Designing a minibinder against an Enterococcus helix-turn-helix protein

The target is a helix-turn-helix type 11 domain-containing protein from Enterococcus.

Target sequence: MEVKVNELSEKQLDELAKKIVVSIRKDREQEKKLFKKRAFHNAKLLMTNYHKLKAHSNAVEEHVEEVQGTFWEHKWLNLDVLMQNKAKSVKLMKHVDICLKAYEEMCKSSTKPEDLRKWRIINKRYIEAPFLSEDKLAEQLHVDRSTVNRNCKEALADLSVILFGIDMMNDW

Starting binder sequence: SIHFTKIQVEVILSNFLFQFFMYGAEPPEEMEKLMKEIKDNFDKLTQEEIIDLLDKILDIFKKFFFNQ

Here is the predicted structure of the unmutated complex.
Amino acid sequence: MEVKVNELSEKQLDELAKKIVVSIRKDREQEKKLFKKRAFHNAKLLMTNYHKLKAHSNAVEEHVEEVQGTFWEHKWLNLDVLMQNKAKSVKLMKHVDICLKAYEEMCKSSTKPEDLRKWRIINKRYIEAPFLSEDKLAEQLHVDRSTVNRNCKEALADLSVILFGIDMMNDW
Amino acid sequence: SIHFTKIQVEVILSNFLFQFFMYGAEPPEEMEKLMKEIKDNFDKLTQEEIIDLLDKILDIFKKFFFNQ
């Protein structure tokens, strides 16, 4: 597709945005279910290890090796390979931080109070020390632990879409 | 109608780079220059200019991954 901005209709611009999402995801119906499972797993792995990966990416030093690893084998992240390669960790965490900033802004601008709670849970569990347990978050947010658990899973699912591009065009 | 905020553009560009990263490839120099132009000049660019730059980036992406 060759596109000239000054000649585009709104319909053509909408098709461009959809093509960006489709080009990133390459969705098929059955592959969609597997992709969601992998994306959720990868998002959970990244967030559970956020502090460790962030510290690793920020470490002063050290010789940056281009280690050709299989950190992305069949669309599953390999944390061990990432922890052995600062350059890959830096690139990954730059992407993660951009996506987290977007998620925070989306949650804070939402009219649904549950969205702000989802951000607060992700931030307090994984990003901002001291890291809180689900029990402590339930106490602070005045909700059941089961609600914190559900909101955390929903937030990780939301982040998996933003991180891996499955549905990033929903807000266009 | 499509309107791109700064954070939305940053996420889009980051996702393109992440695709190259996931497959162990480097983005072409032309693509990196276009991405830098958007990031450095976002506040000065009109929406039409941003869309044009994103379309050029998408064309390069498609040529690299789909031989288009």

All structures and binding effects described here are computed rather than measured.

Step 1 combines Ser1Lys, Val11Tyr and Met22Phe. In silico, this variant's affinity declines relative to the starting design. In the binder's first helix, Tyr11 trades valine's contact with target Met168 for Cys99, Ala102 and Ile162, and Phe22 keeps target Trp72 while adding Thr70 and Asp167. Lys1 is uninvolved. Tyr11 hydrogen-bonds to the target's Ile162 backbone while binder Asn15 loses its own bond there, so the new contacts may displace a better arrangement.

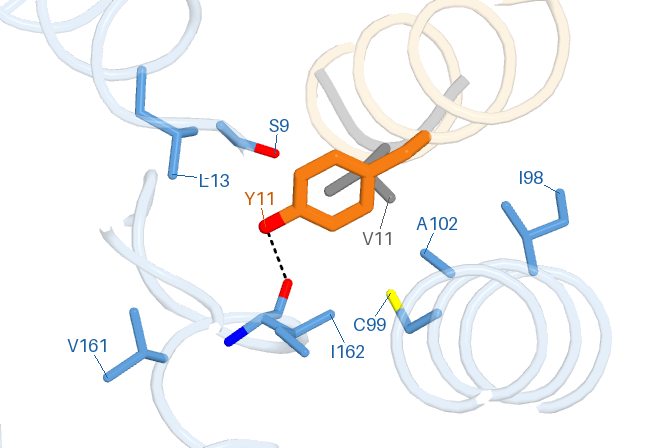
Val11Tyr near target Cys99, Ala102 and Ile162, with the old side chain gray, the new one orange and the target's residues blue. These views use one predicted model apiece and draw its polar contacts as dashes; the description keeps to bonds found in a majority of the models.

In step 2, introducing His3Ile and Asn15Phe greatly decreases predicted affinity. The variant cannot be placed reliably on the target. Binder His3 has no lasting contact to lose, whereas Asn15 hydrogen-bonds to the target's Ile162 backbone. A bulky phenyl ring cannot make that bond, so Asn15Phe is the likelier cause.

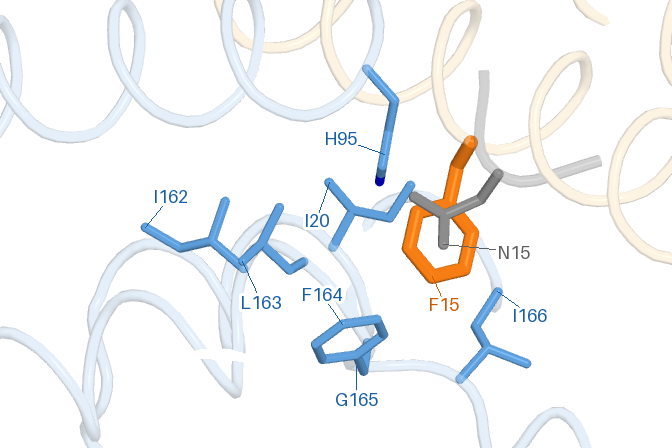
Asn15Phe near target His95, Ile162 and Phe164.

Step 3 tries Asp52Asn, which is predicted to be binding-neutral. This position in the binder's third helix makes no lasting target contact with either side chain, so its charge appears to matter little.

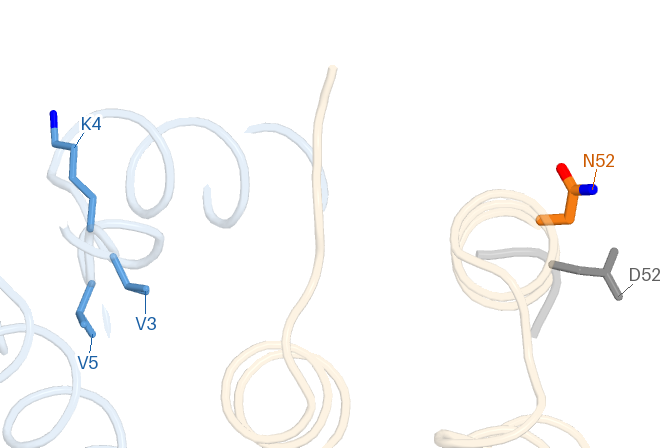
Asp52Asn with target Val3, Lys4 and Val5.

Given Phe18Leu in step 4, the model expects essentially unaltered binding. In the first helix, leucine keeps phenylalanine's contacts with target His95 and Phe164 but lets go of Leu92, while binder Val11 picks up target Ile162. A smaller hydrophobic side chain seems sufficient here. The starting design remains the running best.

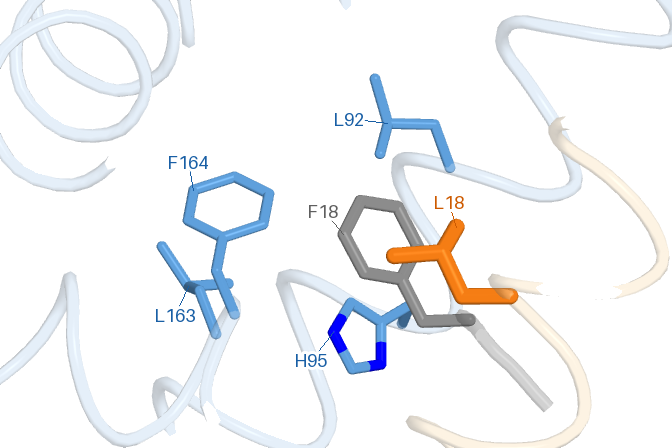
Phe18Leu beside target Leu92, His95 and Phe164.

With Asp55Val and Leu58Ile in step 5, the binder is expected to bind about as tightly as before. Both lie in the third helix. Val55 gains a contact with target Ser9, and Ile58 goes from grazing Lys19 to resting against Leu13 and Leu16. The added hydrophobic contact brings no clear benefit, and neither substitution is kept.

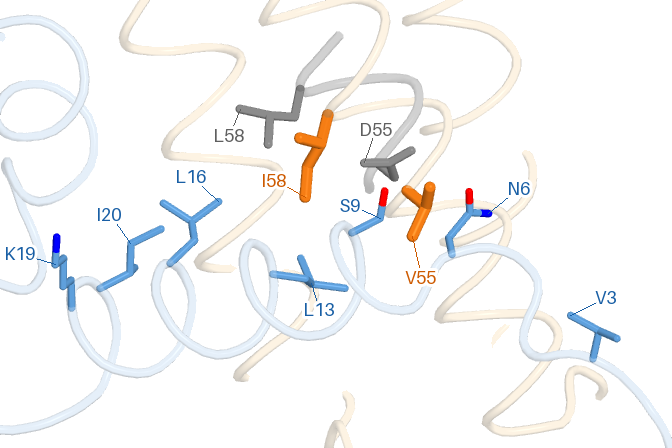
Leu58Ile and Asp55Val near target Ser9, Leu13, Leu16 and Lys19.

For step 6, consider Leu58Arg and Phe66Ser. Relative to the running best, predicted affinity is raised. Arg58 lies against Trp172, the last residue of the target's tail, and binder Asp55 gains a hydrogen bond to that tryptophan. Ser66, also in the third helix, gives up phenylalanine's contact with target Ser23. Arginine's long, positive side chain plausibly suits an aromatic ring next to the acidic Asp171, though the two substitutions are not tested separately. Both enter the running best.

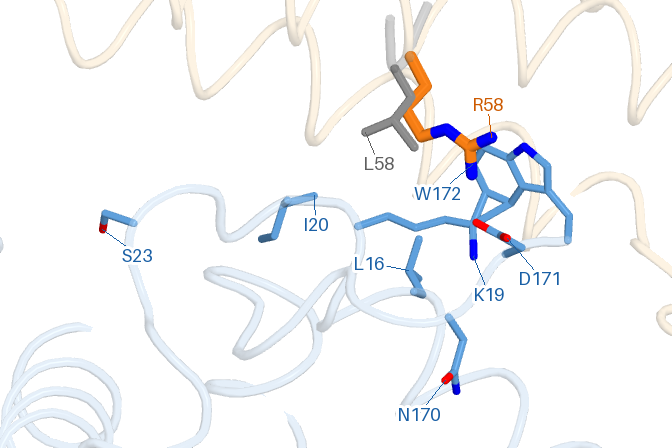
Leu58Arg near target Asn170, Asp171 and Trp172.

Step 7 brings Ile2Lys, Ile12Phe and Gln19Phe, and computed affinity is on par with the running best. Lys2, in the binder's opening loop, keeps its contact with target Trp172 and adds a hydrogen bond to the Asp171 backbone. In the first helix, Phe12 meets Trp172 more fully than isoleucine does, while position 19 stays out of contact. These extra contacts yield no net gain and are not carried forward.

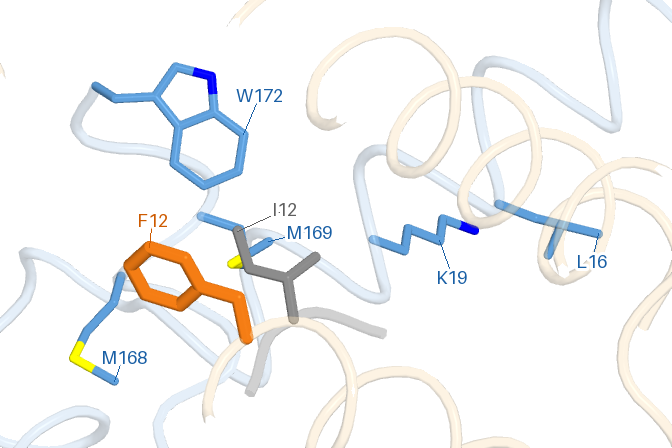
Ile12Phe near target Met168, Met169 and Trp172.

Introducing Val11Ala and Tyr23Asp in step 8 leaves predicted affinity about unchanged. In this background Val11 only brushes target Ile98, Cys99, Ala102 and Ile162, and alanine still skims Ile98 and Ala102. Asp23, at the far end of the first helix, loses tyrosine's contact with target Trp72. A new hydrogen bond from binder Thr5 to target Glu105 may offset the losses.

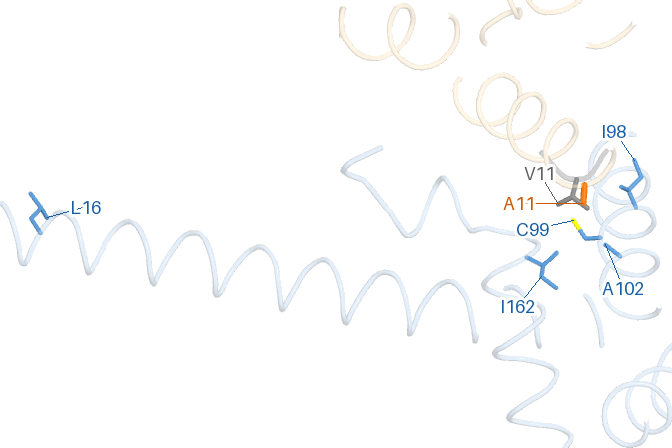
Val11Ala near target Ile98, Cys99, Ala102 and Ile162.

In step 9, Asn15Val, Phe16Tyr and Phe21Trp together are predicted to hinder binding severely. All are in the first helix. Val15 touches target Met168 but forfeits His95 and the hydrogen bond to the Ile162 backbone. Trp21 holds only target Lys91, where phenylalanine also reaches Phe71, Lys88 and Leu92, suggesting the larger ring fits poorly. Tyr16 gains target Met168 and Trp172, although binder Ile2, Phe4 and Asp55 lose their interactions with Trp172. Either position 15 or 21 could account for the drop.

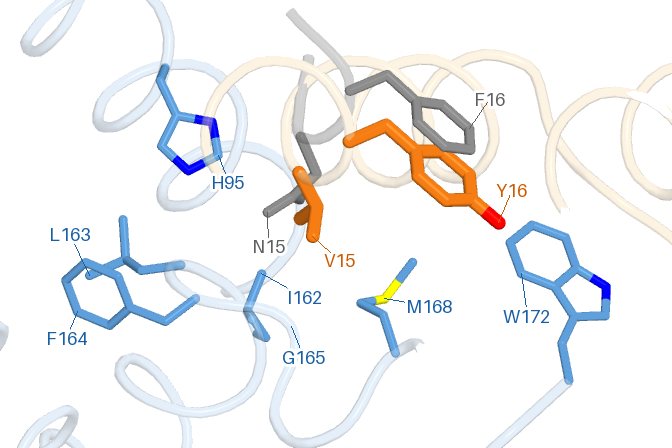
Asn15Val and Phe16Tyr near target His95, Ile162, Met168 and Trp172.

Given Phe16Ile in step 10, the model expects binding to stay about the same. Isoleucine finds target Ile20, where phenylalanine has no regular partner. As the binder resettles, however, its Ile2 and Phe4 leave target Trp172 and its Phe21 leaves Leu92, so gain and loss may cancel.

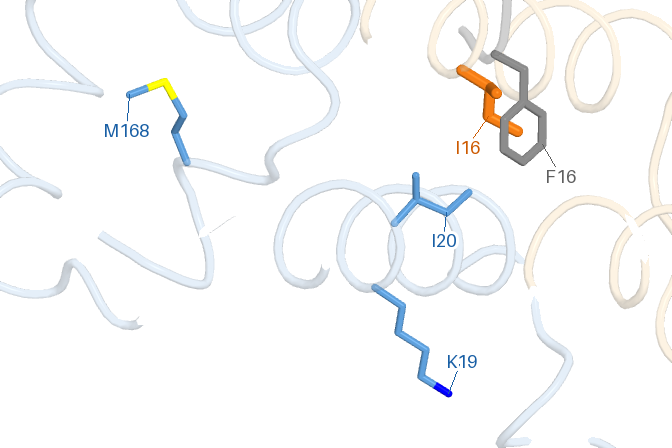
Phe16Ile near target Lys19, Ile20 and Met168.

With His3Tyr, Ser14Asp and Arg58Glu in step 11, the binder is expected to bind far less tightly. Tyr3 gains target Val3, and Asp14 preserves serine's hydrogen bond to His95 and contact with Ile98. Glu58 abandons target Trp172 and only grazes Lys19 and Val21, while the binder's opening loop also releases Trp172. Reversing a charge near the acidic tail is a plausible cause, but placing aspartate beside the hydrophobic Ile98 could also be costly.

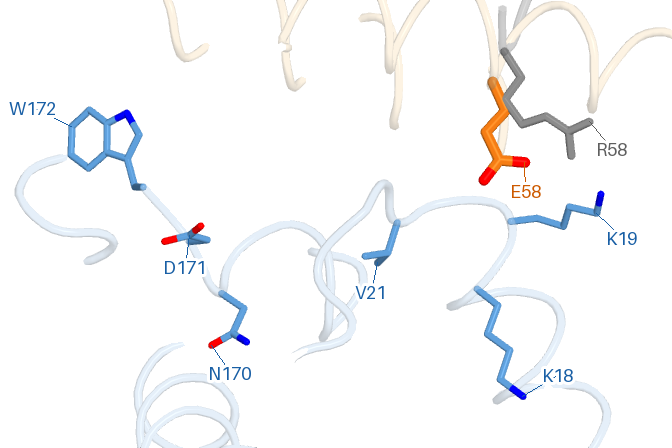
Arg58Glu with target Lys19, Val21, Asp171 and Trp172.

For step 12, consider Phe4Tyr and Phe16Tyr. Predicted affinity is neither clearly raised nor lowered. Neither tyrosine makes a lasting contact, and target Trp172 loses its interactions with binder positions 2, 4, 54 and 55. The contacts do not explain why this costs so little. The step 6 design remains the running best.

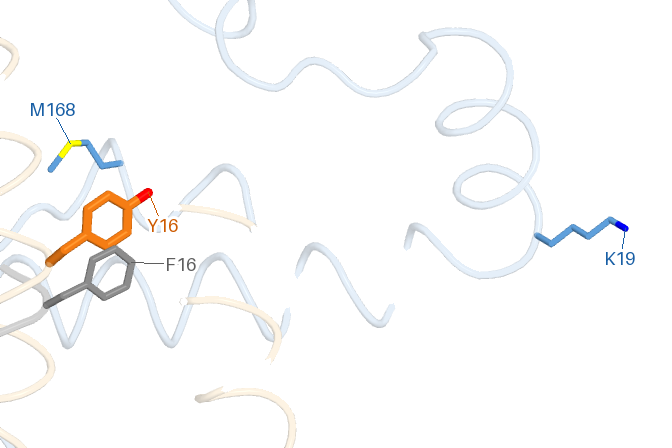
Phe16Tyr near target Lys19 and Met168.

Step 13 combines Phe16Tyr, Phe18Leu and Phe21Leu, and affinity in silico improves over the running best. Tyr16 now meets target Ile166. Leu18 retains His95 and Phe164, and Leu21 retains all of phenylalanine's partners: Phe71, Lys88, Lys91 and Leu92. The backbone of binder Ser14 gains a hydrogen bond to target His95, suggesting that the slimmer leucines let the first helix seat better. Phe16Tyr and Phe18Leu have each appeared in a neutral variant, which points toward Phe21Leu or the combination without settling the matter. All three are carried forward.

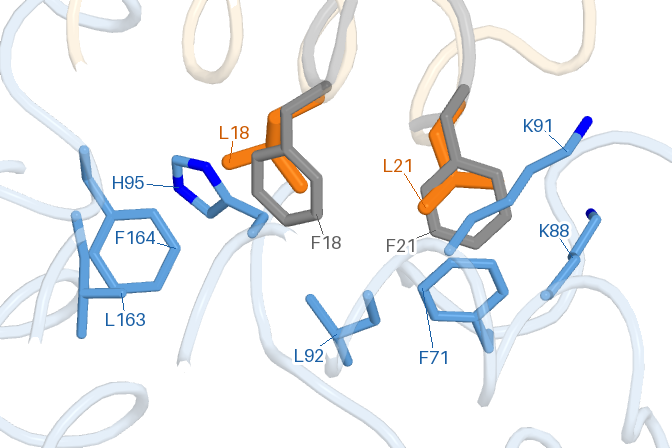
Phe21Leu and Phe18Leu against target Phe71, Lys88, Lys91, Leu92, His95 and Phe164.

In step 14, introducing Asp55Asn increases predicted affinity. Asp55 has no lasting contact in the step 13 design, whereas asparagine rests against target Trp172 and hydrogen-bonds to its backbone. Binder Phe4 and Ile12 also close in on Trp172, and Asn15 reaches Met168. The amide probably helps by offering a hydrogen-bond donor, which both aspartate and the valine of step 5 lack, without bringing negative charge to the acidic tail. This substitution joins the running best.

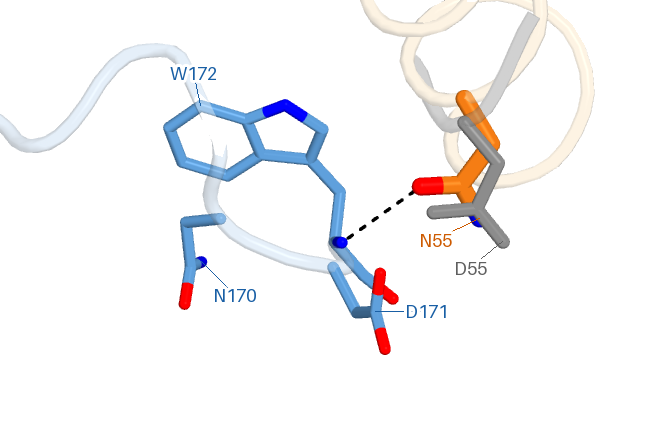
Asp55Asn beside target Asn170, Asp171 and Trp172.

Step 15 applies Phe4Ser, Val11Leu and Glu26Arg, which are predicted to hinder binding greatly. Ser4 loses target Trp172, while Leu11 adds Ala102 to valine's contacts with Ile98 and Cys99. In the loop after the first helix, Arg26 removes a like-charge pairing with target Glu66 but also the salt bridge to Lys91. Binder Asn15 loses its hydrogen bond to the Ile162 backbone, and Tyr16 loses those it has by now formed with the Met168 backbone and Trp172. As with tyrosine in step 1, a larger residue at position 11 may disturb Asn15, though no single cause is isolated.

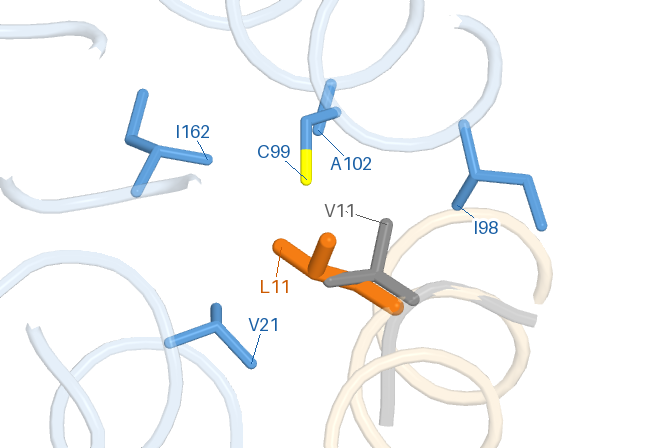
Val11Leu near target Ile98, Cys99, Ala102 and Ile162, with the old binder laid onto the new pose.

Given Ile7Trp, Gln19Tyr and Lys62Ile in step 16, the model expects sharply diminished binding. Ile7, early in the first helix, nestles among target Lys101, Ala102 and Glu105. Tryptophan keeps only Ala102 and reaches Met106 instead, perhaps because it is too large for the site. Tyr19 swaps target Met168 for Ile166, and Ile62 in the third helix loses Met169. Binder Ile12 and Asn15 also lose contacts with the tail, so the damage is widely spread.

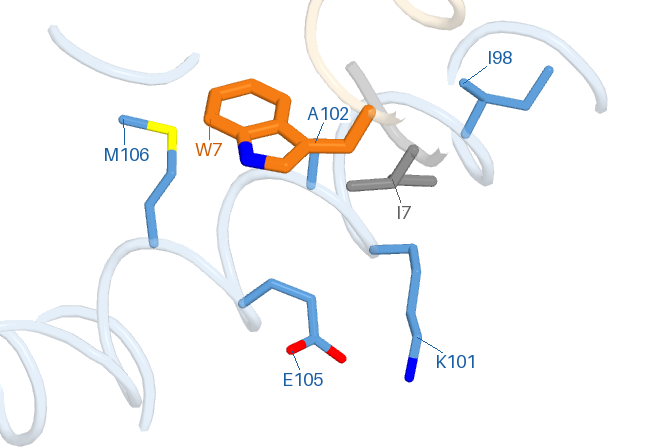
Ile7Trp near target Lys101, Ala102, Glu105 and Met106.

With Glu10Thr in step 17, the binder is expected to bind less tightly. In the first helix, threonine sits against target Ile98, which glutamate only brushes, but the binder moves. Its Phe4 leaves target Trp172, Val11 leaves Cys99, and Tyr16 loses its hydrogen bond to the Met168 backbone. These losses seem to outweigh both the closer local contact and a new bond from binder Asn15 to the target's Gly165 backbone.

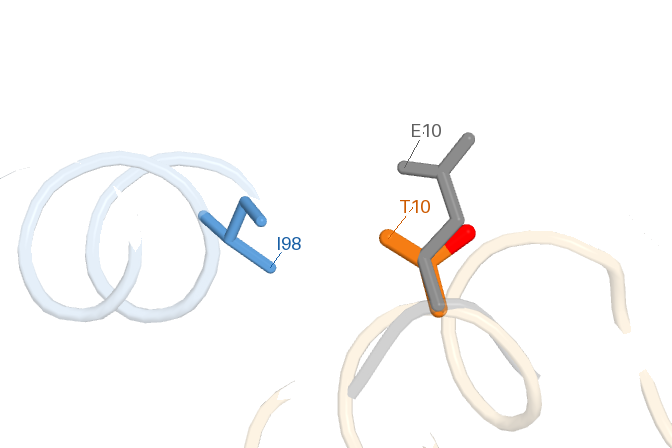
Glu10Thr beside target Ile98, with the old binder laid onto the new pose.

For step 18, consider Phe4Ser, Ile7Val and Asn15Phe. Predicted affinity is lowered steeply, and no trustworthy bound arrangement emerges. The substitutions remove the ring that meets target Trp172, shorten the side chain facing Ala102, and eliminate the amide that bonds to the Ile162 backbone. The result echoes step 2, which shares Asn15Phe, although Phe4Ser also features in the large drop of step 15.

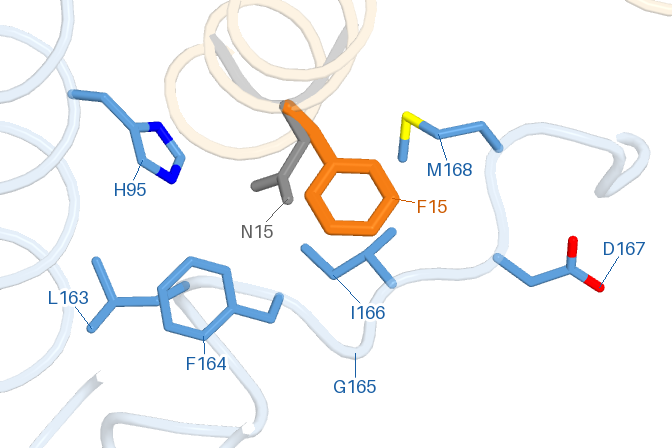
Asn15Phe near target His95, Ile166 and Met168, with the variant laid onto the earlier design's pose.

The best design overall is that of step 14, carrying Phe16Tyr, Phe18Leu, Phe21Leu, Asp55Asn, Leu58Arg and Phe66Ser. It is predicted to bind far better than the starting design, and its interface is modelled with confidence.

Final binder sequence: SIHFTKIQVEVILSNYLLQFLMYGAEPPEEMEKLMKEIKDNFDKLTQEEIIDLLNKIRDIFKKFFSNQ

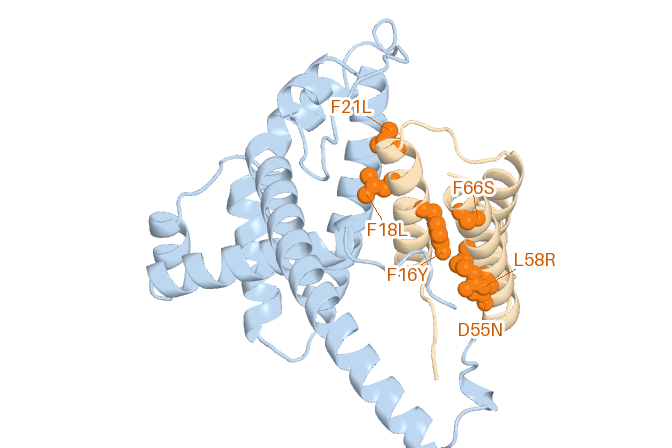
The final complex, with the target pale blue, the binder pale orange and the side chains that differ from the start as orange spheres.

Against this target, the predictions favor a first helix lined with moderately sized hydrophobic side chains: Ile7 against target Lys101, Ala102 and Glu105, Val11 against Ile98 and Cys99, Leu18 against His95 and Phe164, Leu21 among Phe71, Lys88, Lys91 and Leu92, and Met22 against Trp72. Compact polar residues complete that face, with binder Ser14 hydrogen-bonding to target His95 and Asn15 to the Ile162 backbone. Just beyond it, binder Glu26 pairs with target Lys91.

The predictions also favor enclosing the target's tail, from Met168 to Trp172. Binder Phe4, Ile12, Leu54 and Phe61 supply hydrophobic surface, Tyr16 and Asn55 supply hydrogen bonds, and Arg58 forms a salt bridge with target Asp171. The neutral amide at position 55 is the one gain traced to a single substitution.

The changes to avoid, though mostly tested in combination, are hydrophobic replacements for Asn15, larger side chains at binder positions 7, 11 and 21, serine at 4, and negative charge facing the tail at 55 or 58. Glu10 is also better kept than changed to threonine. An added contact is often no gain in predicted affinity, especially when it moves the binder and breaks hydrogen bonds elsewhere.